Mutations in a nanobody designed against isochorismatase hydrolase

The target is isochorismatase hydrolase from Carnobacteriaceae: MLFVIDMQNDFVDEDKGMLSVTNAEKLVPKIINKIQEQDEKGEPVYYTLNQHELEDDDRSNQEKQWGLALFGPLKEALKKHKAIKKKFHSISPEDAAGLRSQYEDDPDRVIEFVGVETNVCVLSNAIMLHNSFPLATITVFKDLCAGSTEKLHNEALDVLESLKIEIH

The starting nanobody, numbered sequentially along its chain, is: EVQLVESGGGVVQPGGSLRLSCAASGFTFGKYGSSWVRQAPGKGPEWVSWISSKGTNTFYADSVKGRFTISRDNSKNTLYLQMNSLRPEDTALYYCATDYGTDNEWTSSSQGTLVTVSS

In silico complex, binder last:
Amino acid sequence: MLFVIDMQNDFVDEDKGMLSVTNAEKLVPKIINKIQEQDEKGEPVYYTLNQHELEDDDRSNQEKQWGLALFGPLKEALKKHKAIKKKFHSISPEDAAGLRSQYEDDPDRVIEFVGVETNVCVLSNAIMLHNSFPLATITVFKDLCAGSTEKLHNEALDVLESLKIEIH
Amino acid sequence: EVQLVESGGGVVQPGGSLRLSCAASGFTFGKYGSSWVRQAPGKGPEWVSWISSKGTNTFYADSVKGRFTISRDNSKNTLYLQMNSLRPEDTALYYCATDYGTDNEWTSSSQGTLVTVSS
Repeated sequence: MLFVIDMQNDFVDEDKGMLSVTNAEKLVPKIINKIQEQDEKGEPVYYTLNQHELEDDDRSNQEKQWGLALFGPLKEALKKHKAIKKKFHSISPEDAAGLRSQYEDDPDRVIEFVGVETNVCVLSNAIMLHNSFPLATITVFKDLCAGSTEKLHNEALDVLESLKIEIH
Repeated sequence: EVQLVESGGGVVQPGGSLRLSCAASGFTFGKYGSSWVRQAPGKGPEWVSWISSKGTNTFYADSVKGRFTISRDNSKNTLYLQMNSLRPEDTALYYCATDYGTDNEWTSSSQGTLVTVSS
């Protein structure tokens, strides 16, 4: 199963995103291809939507809501897939437990992560799902993730690898 | 109110070319990225191409790379799709969409323009 982490306008749009992540726009075509691969395999796809409220955000209500929305090209690729709304770094423990009750923890299960930020929400969700599915193989796609900085991106991947999470 | 009006569709033979236009109004077009999306008969919608608000960045679906070119003229509030080397599998209803929308659904206010590629 695939998790697409926080590919929202505020994180992805280089021009107007309030929290834009360097190189996040460049991920978009690759992530669309990965979603299409999952669709062809009949594997589940989930995407997370961070519900951030920024203290210094002087934008109109329309622009704030735009910031929370998926980056445009991903809307169609994710249209038939399920959103998980979250207000913190990972999905809630309740949502993780819901997934664990719906899917078996199986040595042959692969849980895959793409999106932003490698060192924040990607890291946090990979650990949350690893704890929820201890038998599954957890994989993070390094070239389909972007971090707060290149240094933090690489440091987060090292931490994940030390937890026996696969870095692809 | 957001309005997007497509034009330029028609019937063309394989290997032919068409140029689609999308006239935008009701929002500041030059502040937002825009996409072309298509829906073939009996299939779900498929994202085709995207262009940034300033026109400096473009992305294409693998199925159209090298054949289609997205462009925009912000002074005319118009989005374009140049379609070359058309194939029967490009037959679809084509519509434009704007990143202006606030939900996770496409913002589209039009019926699209039909492209038919047949011999």

All structures and binding outcomes here are computed predictions, untested by experiment.

The first variant, with isoleucine in place of the binder's Ser35, is predicted to lose affinity, so the starting design remains the parent. Serine only grazes target Pro73, and isoleucine only grazes target Glu76. Elsewhere, binder Phe59 shifts its contacts, binder Pro45 leaves Glu76, and binder Asp62 loses its hydrogen bond to target Asn33. The branched side chain may nudge the interface while adding little itself.

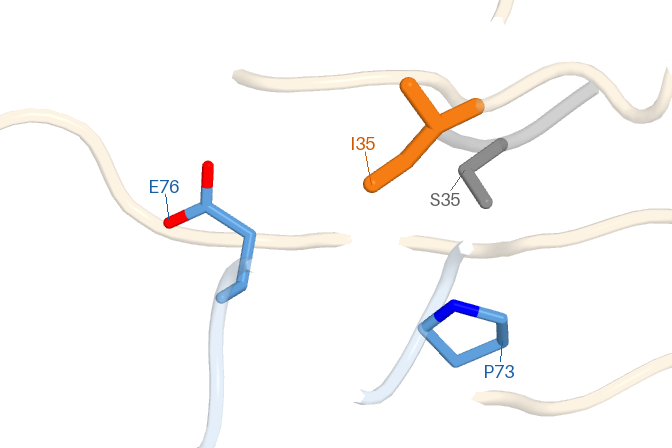
Isoleucine in place of Ser35 near target Pro73 and Glu76, with the old side chain gray, the new one orange and target residues blue. Each close-up shows one of several predicted models, with close polar atoms joined by dashes; the text follows the consensus of the predictions, so the two can differ.

With phenylalanine in place of Tyr32, the variant binds more weakly than the parent in the prediction. Both rings rest against target Trp66, so the contacts do not explain why losing the hydroxyl matters.

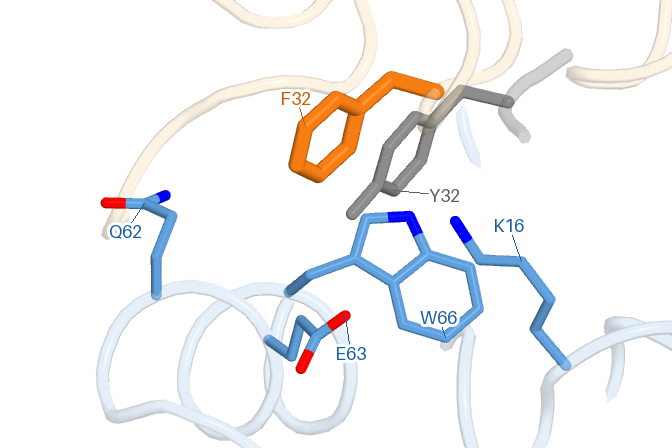
Phenylalanine in place of Tyr32, with target Lys16, Gln62, Glu63 and Trp66.

Glycine in place of Trp50 produces looser predicted binding than the parent. The indole lies against target Phe71 and Pro73, whereas glycine makes no lasting contact, and binder Tyr100 also comes away from target Gln62. Uncovering that hydrophobic patch is the likely cost.

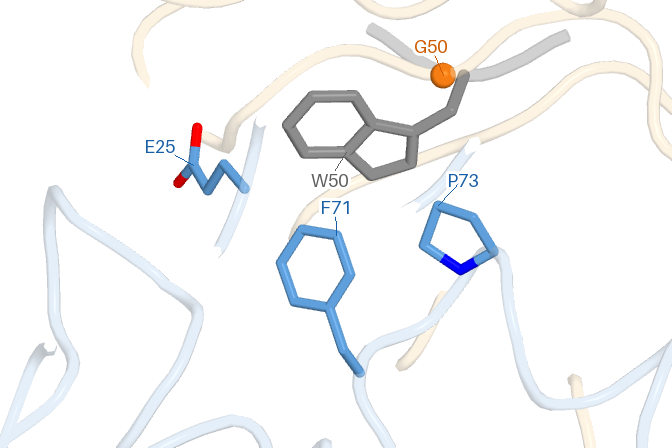
Glycine in place of Trp50, with target Glu25, Phe71 and Pro73.

With glutamate in place of Lys31, the binder is predicted to outbind the parent, and this variant becomes the new parent. Lys31 hydrogen-bonds through the backbone to target Lys16, which glutamate only brushes in this model. Binder Trp106 also leaves target Lys75, and binder Asp99 approaches the like-charged target Asp13. None of this obviously helps, but removing a positive charge beside Lys16 plausibly does.

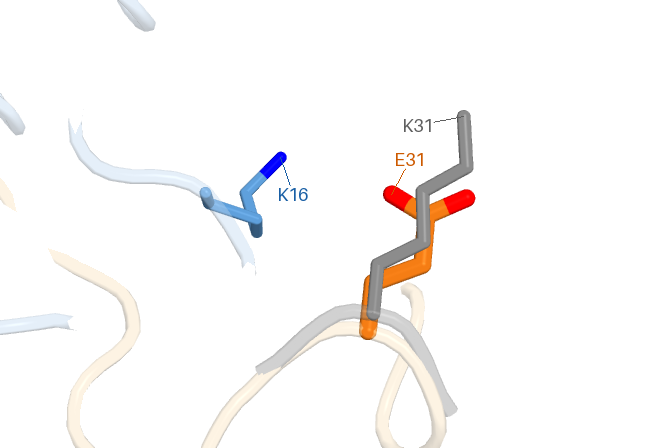
Glutamate in place of Lys31, with target Lys16.

The variant with valine in place of Tyr32 is expected to lose a great deal of affinity. In the parent, tyrosine lies against both target Lys16 and Trp66. Valine scarcely reaches Trp66, and binder Asp99 loses its backbone hydrogen bond to that residue. A short side chain seems unable to fill the ring's space.

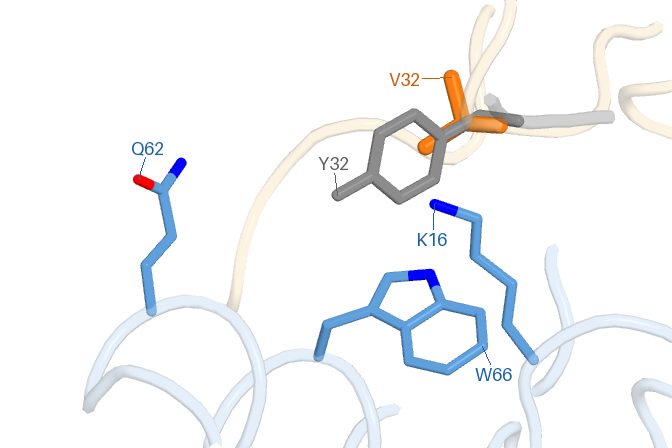
Valine in place of Tyr32, with target Lys16, Gln62 and Trp66.

Set against the parent, the variant with leucine in place of Trp106 is modelled to bind more tightly, and it is carried forward. Tryptophan leans on target Glu76 and hydrogen-bonds to it, while leucine settles against target Lys75. A smaller aliphatic group may fit the lysine's hydrocarbon stem well enough to outweigh the lost bond.

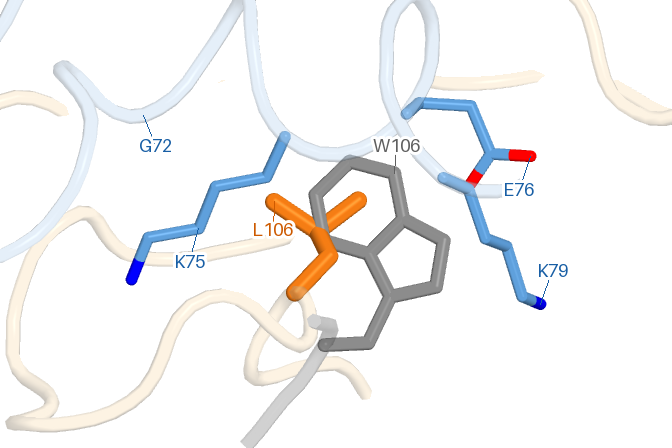
Leucine in place of Trp106, with target Gly72, Lys75, Glu76 and Lys79.

Arginine in place of Asn104 gives far looser computed binding than the parent. Asparagine nestles against target Leu70 and hydrogen-bonds to its backbone. Arginine instead reaches target Tyr47, contacting and hydrogen-bonding to it. Its length, or its positive charge near target Lys75, may suit this site poorly.

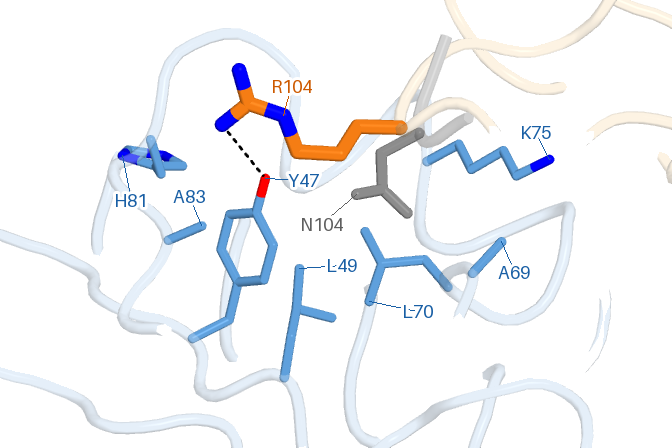
Arginine in place of Asn104, with target Tyr47, Leu49, Leu70 and Lys75.

With aspartate in place of Asn104, the binder is predicted to match the parent, which keeps its asparagine. Aspartate gives up both Leu70 interactions and only skims target Tyr47, Leu49 and Lys75. Either that hydrogen bond is dispensable, or a negative charge near Lys75 compensates for it.

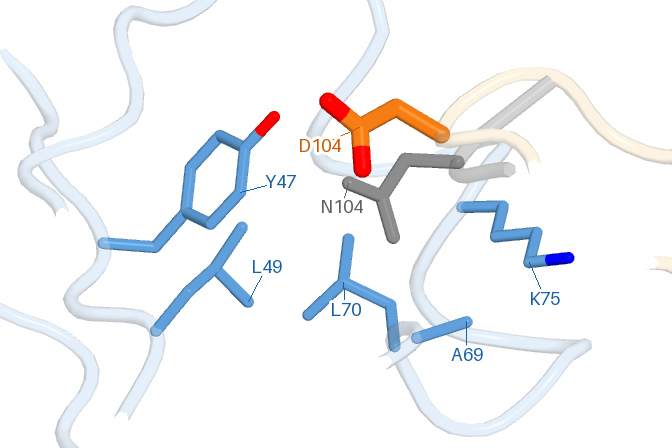
Aspartate in place of Asn104, with target Tyr47, Leu49, Leu70 and Lys75.

The variant with glutamine in place of Glu105 is expected to keep the parent's affinity, and is not adopted. Both side chains make only glancing contact with target Lys75, so the charge here probably contributes little.

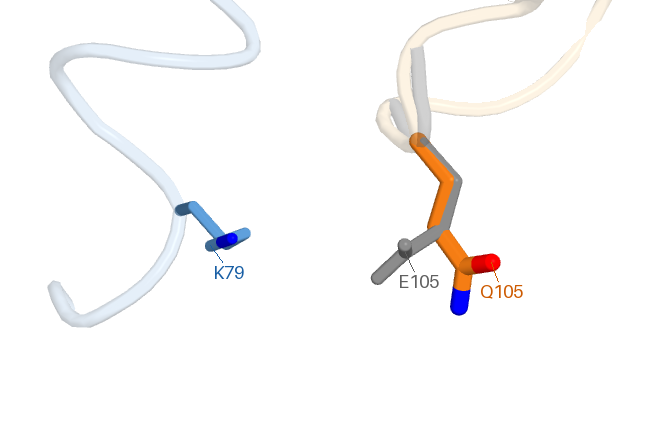
Glutamine in place of Glu105, with target Lys79.

With glutamine in place of Tyr32, the variant binds far more weakly than the parent in the prediction. The ring's close contacts with target Lys16 and Trp66 become marginal. Binder Glu31, which forms a salt bridge with Lys16 in the current parent, trades it for a backbone hydrogen bond, and binder Asp99 again loses its bond to Trp66. As with valine, removing the ring seems to unsettle its neighbours.

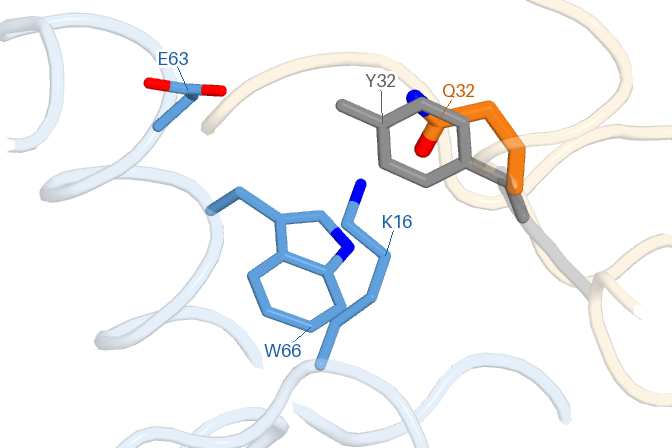
Glutamine in place of Tyr32, with target Lys16, Glu63 and Trp66.

Aspartate in place of Glu31 produces equivalent predicted binding, so glutamate stays. The shorter acid only brushes target Asp15 and Lys16, giving up the salt bridge but also escaping the like charge of target Glu63. These effects may cancel, or simply being rid of the original lysine may be what counts.

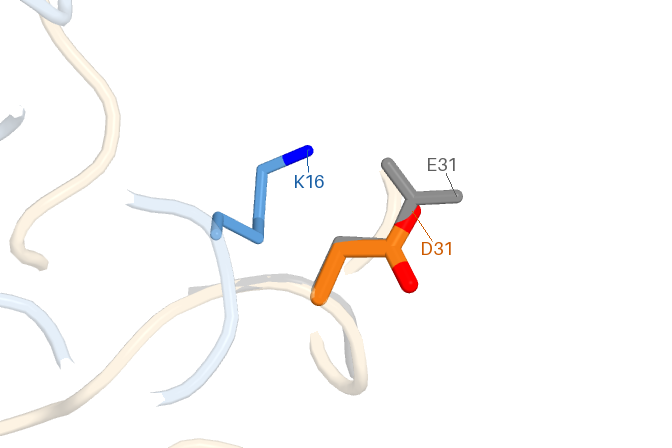
Aspartate in place of Glu31, with target Lys16.

With leucine in place of Asn104, the binder is predicted to underperform the parent. Leucine loses the interactions with target Leu70 and sits at the edge of target Tyr47, Leu49 and Lys75. Aspartate does much the same without penalty, which suggests that a small polar group matters more than any particular contact.

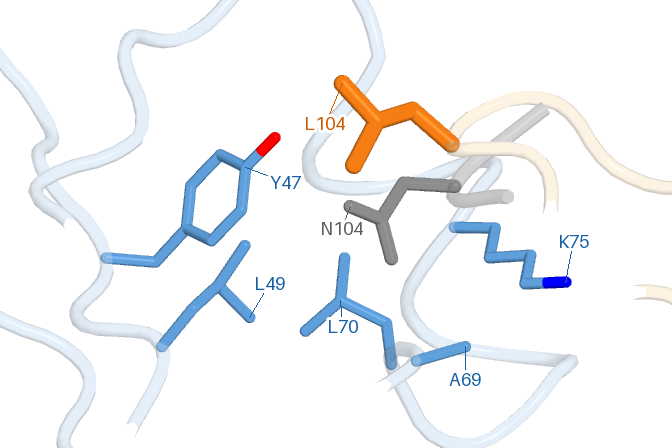
Leucine in place of Asn104, with target Tyr47, Leu49, Leu70 and Lys75.

The variant with leucine in place of Tyr100 suffers a large drop in computed affinity. Tyrosine lies against target Gln62, while leucine finds no stable partner. Binder Glu31 loses its salt bridge to target Lys16, and binder Tyr32 comes off the same lysine. New contacts, including a salt bridge from binder Asp99 to target Lys75, do not make up the difference. The ring may help seat this whole side of the interface.

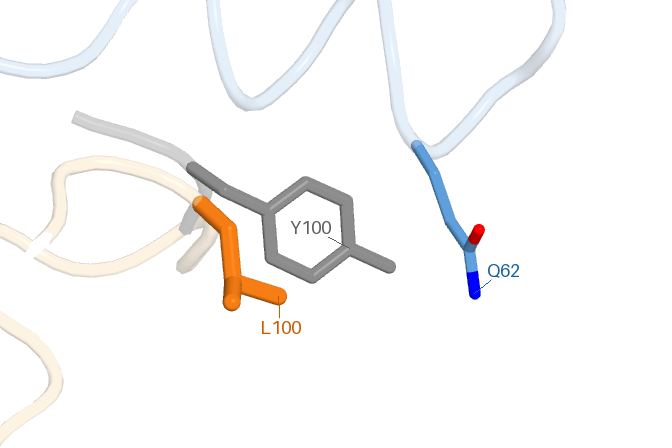
Leucine in place of Tyr100, with target Gln62.

Against the parent, the variant with leucine in place of Phe59 is predicted to bind more tightly, and it becomes the parent. Phenylalanine rests only on target Pro29, whereas leucine fits among target Glu25, Val28, Pro29 and Phe71. Binder Ser52 and Thr56 take over from Ser53 in hydrogen-bonding to target Asp15, although binder Glu31 loses its salt bridge. The branched side chain probably follows this helical surface better than a flat ring does.

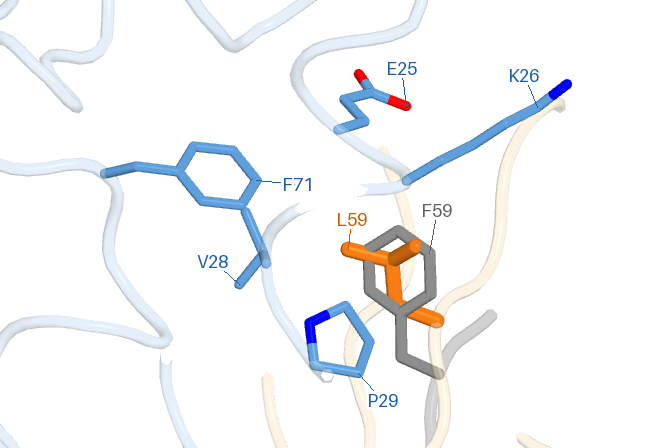
Leucine in place of Phe59, with target Glu25, Val28, Pro29 and Phe71.

Valine in place of Thr102 gives modelled binding equivalent to the parent's, and threonine is retained. The two similarly shaped side chains both sit against target Gln62 and Gln65, so the hydroxyl appears unnecessary.

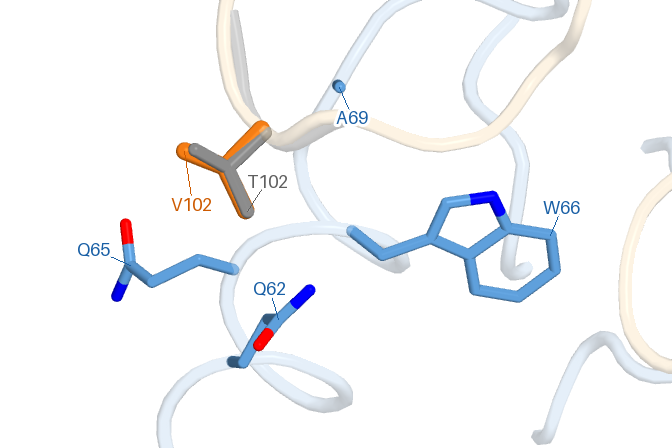
Valine in place of Thr102, with target Gln62, Gln65, Trp66 and Ala69.

The best design carries glutamate in place of Lys31, leucine in place of Phe59 and leucine in place of Trp106. It is predicted to bind far better than the starting nanobody, and its interface is modelled with confidence.

Its sequence is: EVQLVESGGGVVQPGGSLRLSCAASGFTFGEYGSSWVRQAPGKGPEWVSWISSKGTNTLYADSVKGRFTISRDNSKNTLYLQMNSLRPEDTALYYCATDYGTDNELTSSSQGTLVTVSS

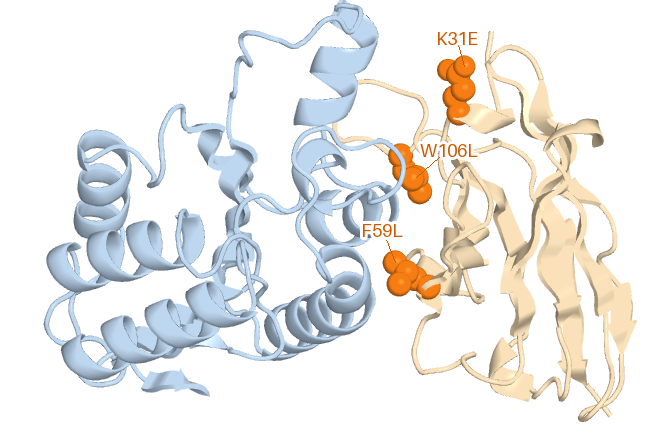
The final complex, with the target pale blue, the binder pale orange and the mutated side chains Glu31, Leu59 and Leu106 as orange spheres.

For this target, the predictions favor a binder that covers the hydrophobic surface formed by target Val28, Pro29, Ile32, Phe71 and Pro73, here with binder Trp47, Trp50 and Leu59. They also favor two binder tyrosines, Tyr32 against target Lys16 and Trp66, and Tyr100 against target Gln62. Even phenylalanine falls short at 32. Fit seems to count for more than size, since leucine improves on the aromatic residues at binder positions 59 and 106.

Among the binder's polar positions, the predictions prefer either acid at 31, beside target Lys16, and asparagine or aspartate at 104, while tolerating valine at 102 and glutamine at 105. They argue against lysine at 31, isoleucine at 35, arginine or leucine at 104, and removing the rings at 32, 50 or 100.